# Reading an antibody interface on lysozyme, edit by edit

The target is a lysozyme from Rhizobiaceae: MAINSASEQLIKSFEACKLTCYADAIGVPTIGWGTTKGLKKSDIGKKTITQSEADRLFSRDVAQFEKAVLGLVKVPLTPNQFGALVSFTYNCGSANLAASTLLKKVNAKDFAGAANEFARWNKAGGQVLAGLTRRRAAEATLFATP

The starting binder is an antibody Fv: VH: QVQLQESGPGLVKPSETLSLTCTVSGFSISYSEWHWVRQAPGKGLEWLGVIIGPGVALYNTPFTSRLTISVDTSKNQFSLKLSSVTAADTAVYYCARMKDDVFDHWGQGTLVTVSS VL: EIVLTQSPDFQSVTPKEKVTITCRASQSVEKDLHWYQQKPDQSPKLLIKHASTLESGIPSRFSGSGSGTDFTLTINSLEAEDAATYYCQQVLGFPLTFGQGTKLEIK

Predicted complex (target, then binder):
């Protein structure tokens, strides 16, 4: 199962896309929508890609999060529910999804309760971040949309 | 160069629907958050709402019953419809892109007057 | 909703003067407070993000400080082109809100 267009646009609305390779916060070579695979430190500031190539890499990279959601969720999902969980997992990681009350409620088919759980995930390093608050609200809204 | 341009009628009659379009150039509408902000004459800025992707809109509380924000990806545009307008809705309307929690690009603004 | 109150509402200033504008939030917004400049008949322009980070291309005479509920925009050695209205904005709470604005005029 692959994410729909609404879900892809949601993820891309909250992720930066850079067409020249850069170092992330811990020095890892990064390009496009956050791709690190296949890059060397010598690529930083030098390797460039097109927008089309960035989007192809995004589709490849998102597949791991699609697989993680499919492996963790034990109930049928709508395309919007699936995409919202993939967006969450893209941002928060599969370990956090696996341990979450969000996932527990999804697997209990408590979808209204699950939608309310997104808002709890608005912190990084112990600090509430405004961008995460908006992202969680957008993901909850997508999840609740038939 | 990212550019935003508002367009639409400058005069709207009371009780009718205010309709505006923001045309985005130099950047794909699919990749950011797209906001509407307004400014009544002589007044400050008021946030109206945001659209994120084609299916996700969030509205400022006073506007939830009257405001619709939508996107047309084929034209790289997003739009505002505000129903049942009164003189209090007279304002300059801005579209803006949000990135990293800040409005880094704004349209020029368009004045909409609500008058008989 | 988080109310942002700026002070002063307006100020008449002399070039080269140091100017300080404050923004007080009705509840903590941590560091999620931003400053915009709006010149007459123009759209707003980003100056300072996240309380203290100067936006690229903005002159170094502009600076921001504060956290929580009390924030300050400072213009060191005001220039004539700085005559404008200044707005603070928070994005932590929903809805997003702006301060009422501070208008600076040149004497």
């Amino acid at each position: 199962m692959a994410i729909n267009s609404a879900s892809e646009q949601l993820i891309k609305s909250f992720e930066a896309c850079k067409l020249t390779c850069y170092a992330d916060a811990i020095g890892v070579p990064t390009i496009g929508w956050g791709t690190t695979k296949g890059l060397k430190k010598s690529d930083i500031g030098k390797k460039t890609i097109t927008q089309s190539e960035a989007d192809r890499l995004f589709s490849r990279d998102v597949a791991q999060f699609e697989k993680a959601v499919l492996g963790l969720v034990k109930v049928p999902l709508t395309p919007n529910q699936f995409g919202a969980l993939v967006s969450f997992t893209y941002n928060c990681g599969s370990a956090n999804l696996a341990a979450s009350t969000l996932l527990k409620k999804v697997n209990a088919k408590d979808f209204a309760g699950a939608a309310n759980e997104f808002a709890r995930w608005n912190k990084a390093g112990g600090q509430v971040l405004a961008g995460l608050t908006r992202r969680r609200a957008a993901e909850a809204t997508l999840f609740a949309t038939p | 160069q990212v550019q935003l341009q508002e367009s639409g009628p400058g005069l709207v009659k009371p009780s009718e629907t205010l309709s505006l379009t923001c045309t985005v150039s130099g950047f794909s509408i699919s990749y950011s958050e797209w906001h509407w902000v307004r400014q009544a004459p002589g007044k400050g800025l008021e946030w109206l709402g945001v659209i994120i992707g084609p299916g996700v809109a969030l509205y400022n509380t006073p506007f939830t019953s009257r405001l619709t924000i939508s996107v047309d990806t084929s034209k790289n545009q997003f739009s505002l419809k505000l129903s049942s307008v009164t003189a209090a809705d007279t304002a300059v309307y801005y579209c803006a892109r949000m990135k990293d929690d800040v409005f880094d690009h704004w349209g020029q603004g368009t004045l909409v007057t609500v008058s008989s | 909703e988080i109310v942002l109150t700026q002070s002063p509402d307006f100020q008449s200033v002399t070039p080269k003067e140091k100017v300080t504008i404050t923004c007080r939030a009705s509840q903590s917004v941590e560091k999620d407070l931003h400053w915009y400049q709006q010149k007459p008949d123009q759209s707003p322009k980003l100056l300072i993000k996240h309380a203290s980070t100067l936006e690229s291309g903005i002159p170094s005479r502009f600076s921001g400080s504060g956290s929580g509920t009390d924030f300050t925009l400072t213009i060191n050695s005001l220039e004539a082109e700085d005559a404008a209205t200044y707005y603070c904005q928070q994005v932590l709470g929903f809805p997003l809100t702006f301060g009422q604005g501070t208008k600076l005029e040149i004497k």

Binder residues are marked HC for the heavy chain or LC for the light chain, and unmarked residues belong to the target. Numbering runs sequentially along each chain rather than following an antibody scheme. Every structure and binding effect here is inferred by computation, not observed in an experiment.

The site is mostly helical. One stretch runs from Ala6 to Phe14, with the loop residue Trp33 nearby. Another runs from Ala130 to Leu142 and follows a loop containing Gln127, Val128 and Leu129.

In the starting design, CDR-H1 lies against Gln9, Lys12, Ser13 and Trp33, while CDR-H2 spans both helical stretches. HC Glu33 and HC Asp101 form salt bridges with Arg134, and CDR-L3 rests on Val128 and Ala130. Each trial edits the best design so far, called the baseline, and is judged against it.

## 1. HC Glu33 to Asp

What happens to predicted binding when the binder carries HC Glu33 to Asp? It probably deteriorates sharply.

In the baseline, this CDR-H1 glutamate lies against the target's Phe14 and pairs with Arg134. Aspartate keeps the negative charge but is one methylene shorter, and the variant has no reliable modelled pose. A reasonable inference is that the charge needs glutamate's reach to meet the arginine. HC Glu33 stays.

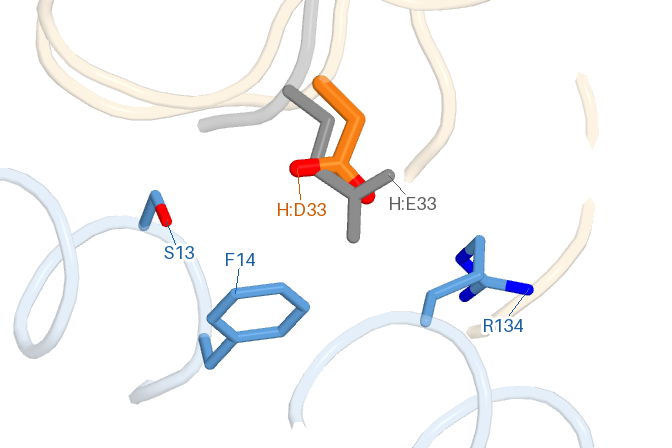
HC Glu33 to Asp, with the old side chain in gray, the new one in orange, and the target's Ser13, Phe14 and Arg134 in blue. These views use one predicted model apiece and draw its polar contacts as dashes; the description keeps to bonds found in a majority of the models.

## 2. HC Ser32 to Asn

Does HC Ser32 to Asn make a better, worse or equivalent binder? The prediction is a roughly equivalent one.

The CDR-H1 serine makes a backbone hydrogen bond to the target's Ser13, whereas asparagine only grazes that residue. Elsewhere, HC Leu58 picks up contact with Ala138. The loss and gain may offset each other, and the edit is not carried forward.

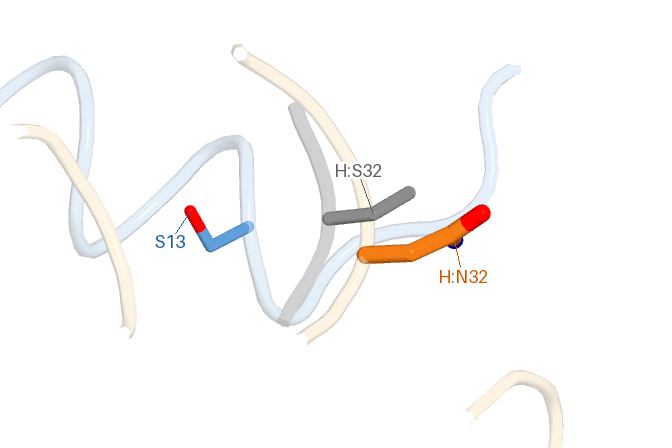
HC Ser32 to Asn beside the target's Ser13.

## 3. HC Asp101 to Tyr

Is the HC Asp101 to Tyr variant predicted to bind more tightly than the baseline? No, it is expected to bind far less tightly.

The aspartate, in CDR-H3, forms a salt bridge with the target's Arg134. Tyrosine replaces that small acid with a bulky neutral ring. Its contacts are too uncertain to describe, so lost charge, crowding or both could be responsible. The aspartate remains.

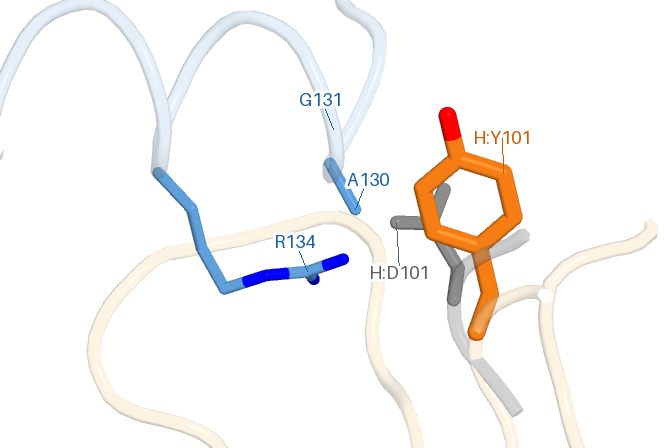
HC Asp101 to Tyr with the target's Ala130, Gly131 and Arg134.

## 4. HC Ser32 to Ile

Does HC Ser32 to Ile sacrifice predicted binding strength? Yes, computed strength falls.

Isoleucine puts a branched, nonpolar side chain on the residue whose backbone bonds to the target's Ser13. No dependable pose emerges. Since asparagine is tolerated here, the trouble may be greasiness or branching next to the backbone, more than size alone. The baseline is unchanged.

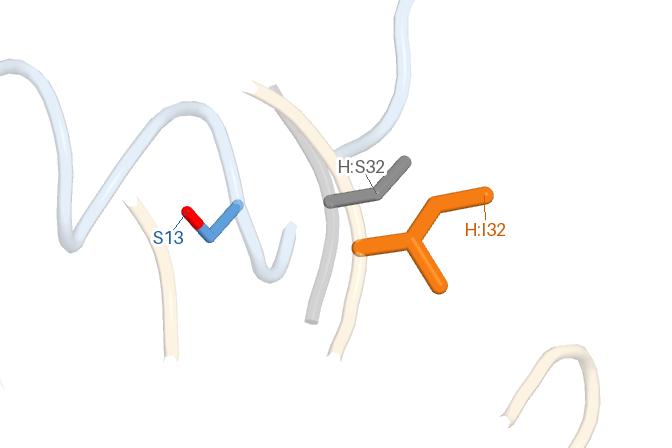
HC Ser32 to Ile beside the target's Ser13.

## 5. HC Ser30 to Leu and LC Leu96 to Trp

What happens to modelled binding with both HC Ser30 to Leu and LC Leu96 to Trp? It probably weakens.

HC Ser30, in CDR-H1, sits against the target's Gln9, while LC Leu96, in CDR-L3, just reaches Arg134. Both edits add bulk, which could disturb the fit, but the variant cannot be placed on the target with confidence. Neither edit can be blamed individually, and both are dropped.

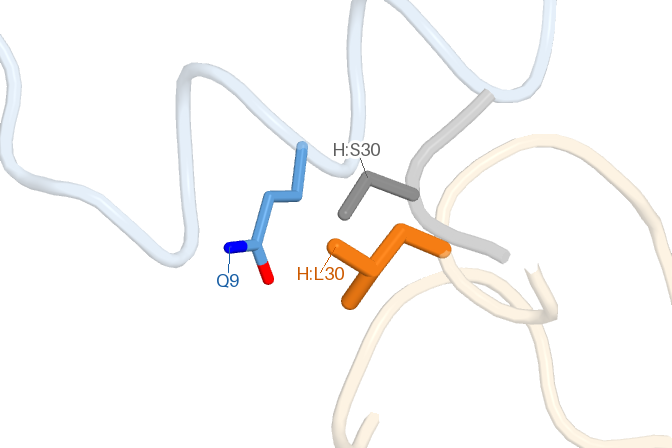
HC Ser30 to Leu beside the target's Gln9.

## 6. LC Glu30 to Asn

Consider LC Glu30 to Asn: better binder, worse binder, or equivalent? A better binder, by prediction.

The CDR-L1 glutamate only brushes the target's Gln127 and Val128. Asparagine is shorter and neutral, and its amide can donate as well as accept hydrogen bonds. Here it bonds to the backbone of Val128. HC Met98 also comes into contact with Arg134, and LC Asp32 with Ala130. The gain could come from these contacts or from removing an awkwardly placed acid. LC Asn30 joins the baseline.

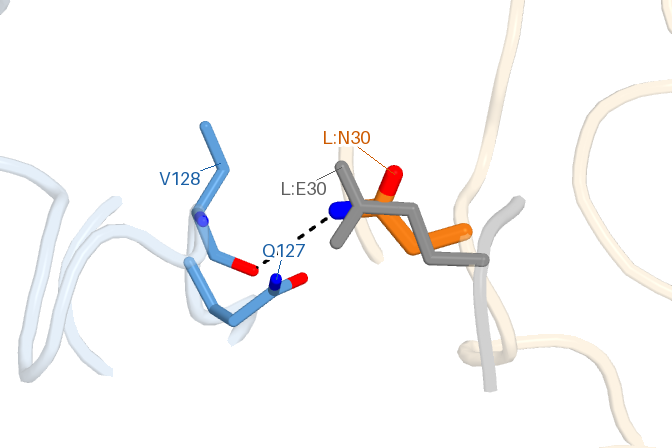
LC Glu30 to Asn with the target's Gln127 and Val128.

## 7. HC Ser32 to Gln

Is the HC Ser32 to Gln variant expected to bind more tightly than the baseline? Yes, modelled binding is tighter.

In the current baseline, the serine only skims the target's Ser13, and glutamine does the same. The new contact is a distant one, between LC Leu92 and Ala130, so the local contacts do not explain the gain. Given the asparagine and isoleucine results on the earlier baseline, a long, flexible polar side chain may suit this position. The edit is kept.

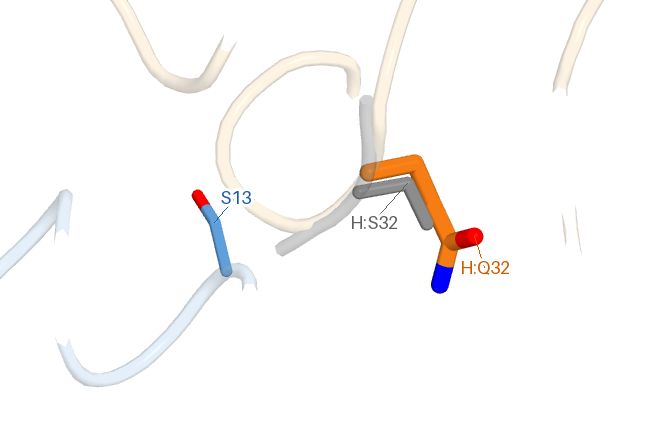
HC Ser32 to Gln beside the target's Ser13.

## 8. LC Asn30 to Gly

Does LC Asn30 to Gly give up predicted binding strength? No, computed strength is about the same.

Glycine has no lasting contact with the target, so the hydrogen bond to Val128 disappears. HC Leu58 also loses Ala138, and LC Asp32 loses Ala130. That these losses cost so little suggests the gain in trial 6 owes more to removing glutamate than to asparagine's hydrogen bond. With no advantage for glycine, LC Asn30 stays.

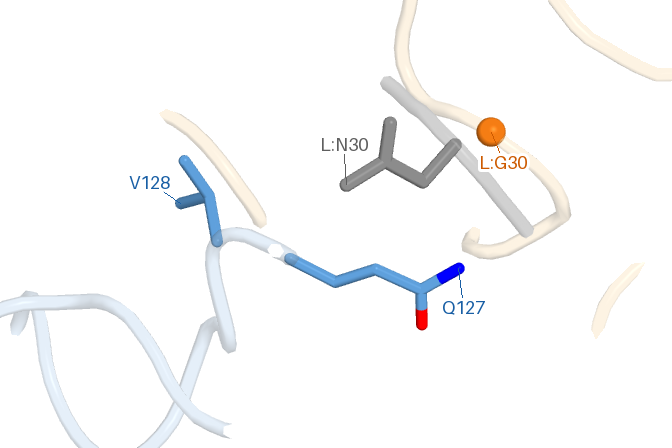
LC Asn30 to Gly with the target's Gln127 and Val128.

## 9. HC Leu58 to Ile

How does predicted binding respond to HC Leu58 to Ile? It probably improves.

This CDR-H2 leucine covers the target's Ala137, Ala138 and Thr141. Isoleucine, which branches closer to the backbone, keeps only the alanines. HC Tyr31 gains Gln9, HC Val56 loses Thr141, and a backbone hydrogen bond to Ser13 passes from HC Gly53 to HC Ile52. Isoleucine may fit the shallow alanine surface better and let the loop settle differently. It enters the baseline.

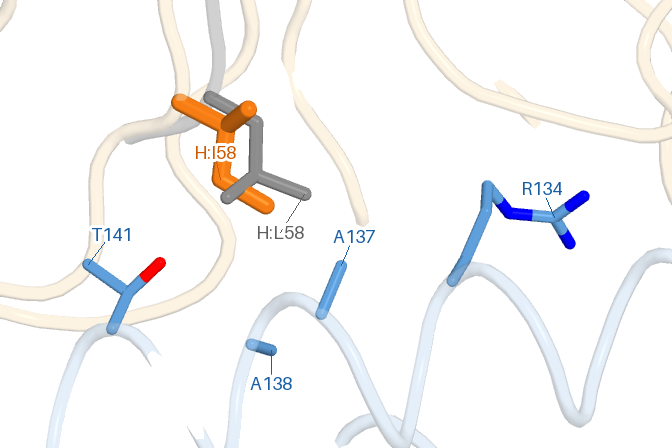
HC Leu58 to Ile with the target's Arg134, Ala137, Ala138 and Thr141.

## 10. HC Gly53 to Tyr

Is the binder better, worse or equivalent with HC Gly53 to Tyr? It is predicted to be far worse.

The CDR-H2 glycine hardly meets the target's Gln9. Tyrosine rests against it and makes a backbone hydrogen bond to Ser13, while HC Ile52 loses its own. HC Val56 regains Thr141 but parts from Leu10 and Leu142. The ring seems to win its contacts at the expense of neighboring hydrophobic packing. Glycine is retained.

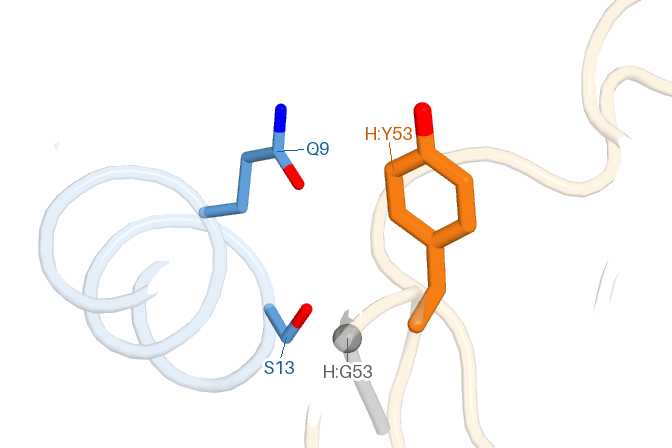
HC Gly53 to Tyr with the target's Gln9 and Ser13.

## 11. HC Ile52 to Leu

Does HC Ile52 to Leu give tighter modelled binding than the baseline? No, predicted binding is much weaker.

The CDR-H2 isoleucine presses against the target's Phe14 and bonds to Ser13 through its backbone. Leucine keeps Phe14 and adds Ala138, but loses the hydrogen bond. The side chains are isomers, so shape is the likely issue: isoleucine's branching may hold this loop in a more suitable position. HC Ile52 stays.

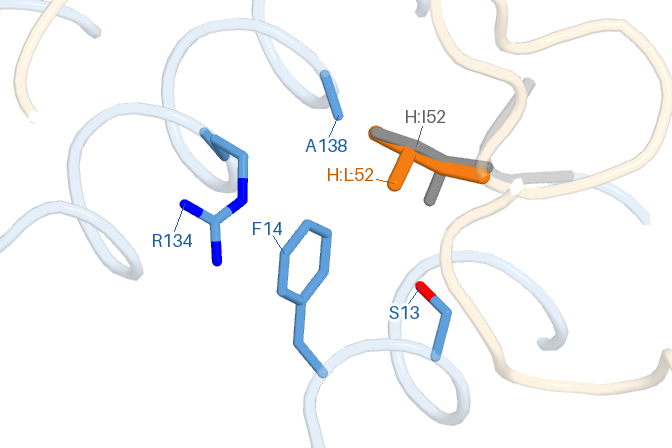
HC Ile52 to Leu with the target's Ser13, Phe14, Arg134 and Ala138.

## 12. HC Glu33 to Thr and HC Ile52 to Leu

Do HC Glu33 to Thr and HC Ile52 to Leu together sacrifice predicted strength? Yes, the computed loss is large.

The short, neutral threonine touches the target's Phe14 but gives up glutamate's packing and salt bridge with Arg134. Leucine behaves as in trial 11. Backbone hydrogen bonds appear from HC Ile29 to Gln9 and from HC Gln32 to Ser13, and HC Pro54 meets Ala6. Meanwhile, HC Tyr31 loses Gln9, and HC Val56 loses Leu10 and Ala138.

Leucine alone is already very costly, so threonine's share cannot be separated out. Neither edit is kept.

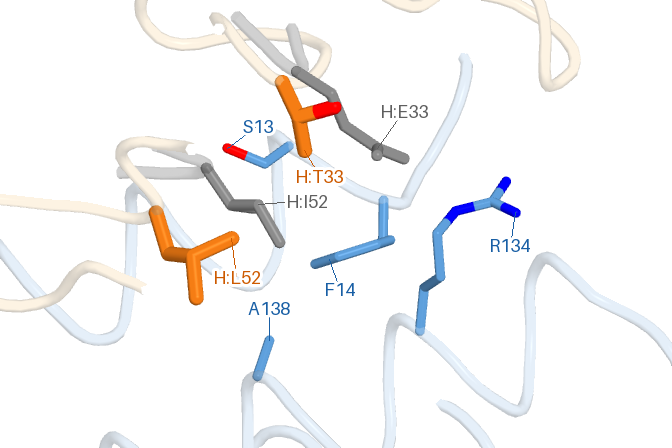
HC Glu33 to Thr and HC Ile52 to Leu with the target's Ser13, Phe14, Arg134 and Ala138.

## 13. LC Val91 to Trp

What becomes of predicted binding when the binder carries LC Val91 to Trp? It probably falls steeply.

The CDR-L3 valine makes only glancing contact with the target's Ala130 and Arg134. Tryptophan lies against the arginine, but the heavy chain's contacts shift: HC Tyr31 loses Gln9, HC Ile52 loses its bond to Ser13, and HC Val56 trades Leu10 for Thr141. The large ring may wedge the antibody out of its preferred position. Valine remains.

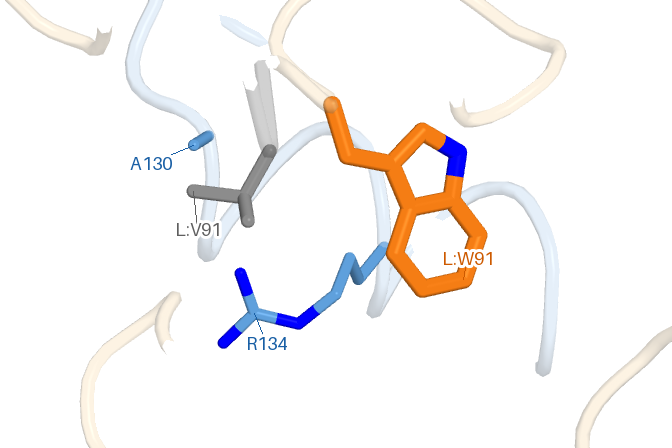
LC Val91 to Trp with the target's Ala130 and Arg134.

## 14. HC Gly55 to Asn and LC Phe94 to Leu

Take HC Gly55 to Asn together with LC Phe94 to Leu: better, worse or equivalent? The pair makes a better predicted binder.

In CDR-H2, glycine's faint contact with the target's Thr145 gives way to an equally faint one between asparagine and Ala6. In CDR-L3, phenylalanine lies on Arg134 and Ala137, whereas leucine lies on Thr133 and Arg134. HC Val56 recovers Thr141, and HC Ile52 gains Leu10 while losing its bond to Ser13, so that bond appears dispensable.

The smaller leucine may sit more comfortably on the helix, but neither edit is tested alone. Both enter the baseline.

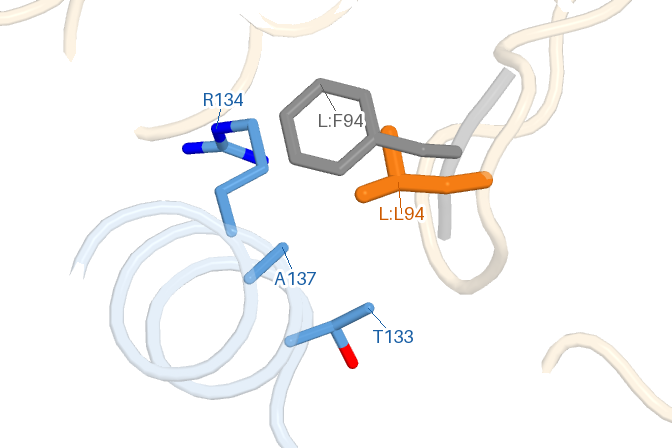
LC Phe94 to Leu with the target's Thr133, Arg134 and Ala137.

## 15. LC Val91 to Thr

Is the LC Val91 to Thr variant predicted to hold the target more tightly than the baseline? No, it is expected to bind less tightly.

Threonine resembles valine in shape but swaps a methyl for a hydroxyl. Both only brush the target's Ala130 and Arg134, so the contacts do not explain the drop. Taken with the tryptophan result, it suggests a preference for a side chain that is both compact and nonpolar. LC Val91 stays.

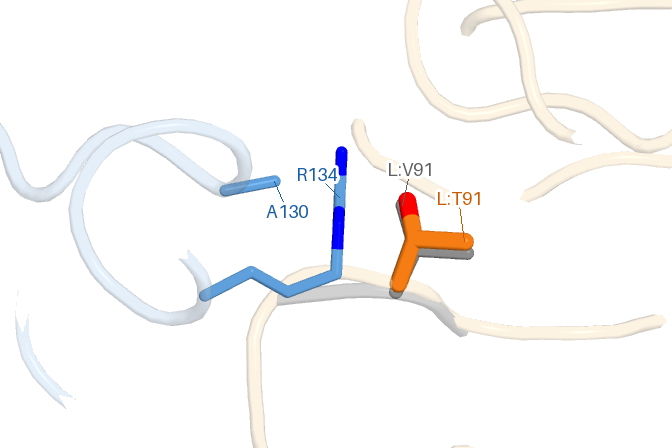
LC Val91 to Thr with the target's Ala130 and Arg134.

## The best design

The design from trial 14 ranks highest and is predicted to bind far better than the start. It carries HC Ser32 to Gln, HC Gly55 to Asn, HC Leu58 to Ile, LC Glu30 to Asn and LC Phe94 to Leu, and its interface is modelled with confidence.

Its sequence is: VH: QVQLQESGPGLVKPSETLSLTCTVSGFSISYQEWHWVRQAPGKGLEWLGVIIGPNVAIYNTPFTSRLTISVDTSKNQFSLKLSSVTAADTAVYYCARMKDDVFDHWGQGTLVTVSS VL: EIVLTQSPDFQSVTPKEKVTITCRASQSVNKDLHWYQQKPDQSPKLLIKHASTLESGIPSRFSGSGSGTDFTLTINSLEAEDAATYYCQQVLGLPLTFGQGTKLEIK

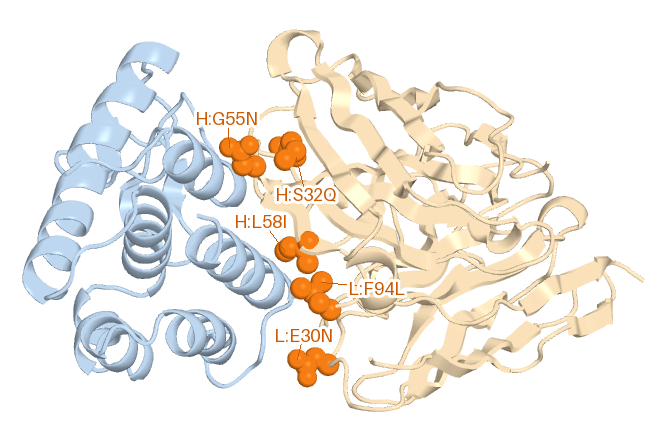
The whole final complex, with the target in pale blue, the binder in pale orange, and side chains that differ from the start as orange spheres.

## What this target wants from a binder

The predictions favor an interface built around the target's Arg134. HC Glu33 and HC Asp101 supply the negative charge, while HC Met98 and LC Leu94 add nonpolar packing against the arginine.

They also favor a closely fitted hydrophobic CDR-H2, with HC Ile52 on Leu10 and Phe14, HC Val56 among Leu10, Ala138, Thr141 and Leu142, and HC Ile58 on Ala137 and Ala138. Isoleucine outranks leucine at both HC 52 and HC 58. To either side, HC Tyr31 covers Gln9, Lys12 and Trp33, and LC Leu92 meets Val128, Ala130 and Thr133. Glutamine is the best residue tried at HC 32, and a smaller neutral residue is preferred to glutamate at LC 30.

The predictions argue against shortening HC Glu33, replacing the acids around Arg134, putting a large ring in place of HC Gly53, or making LC Val91 bulky or polar. On this surface, a new contact is worth weighing against what it displaces elsewhere.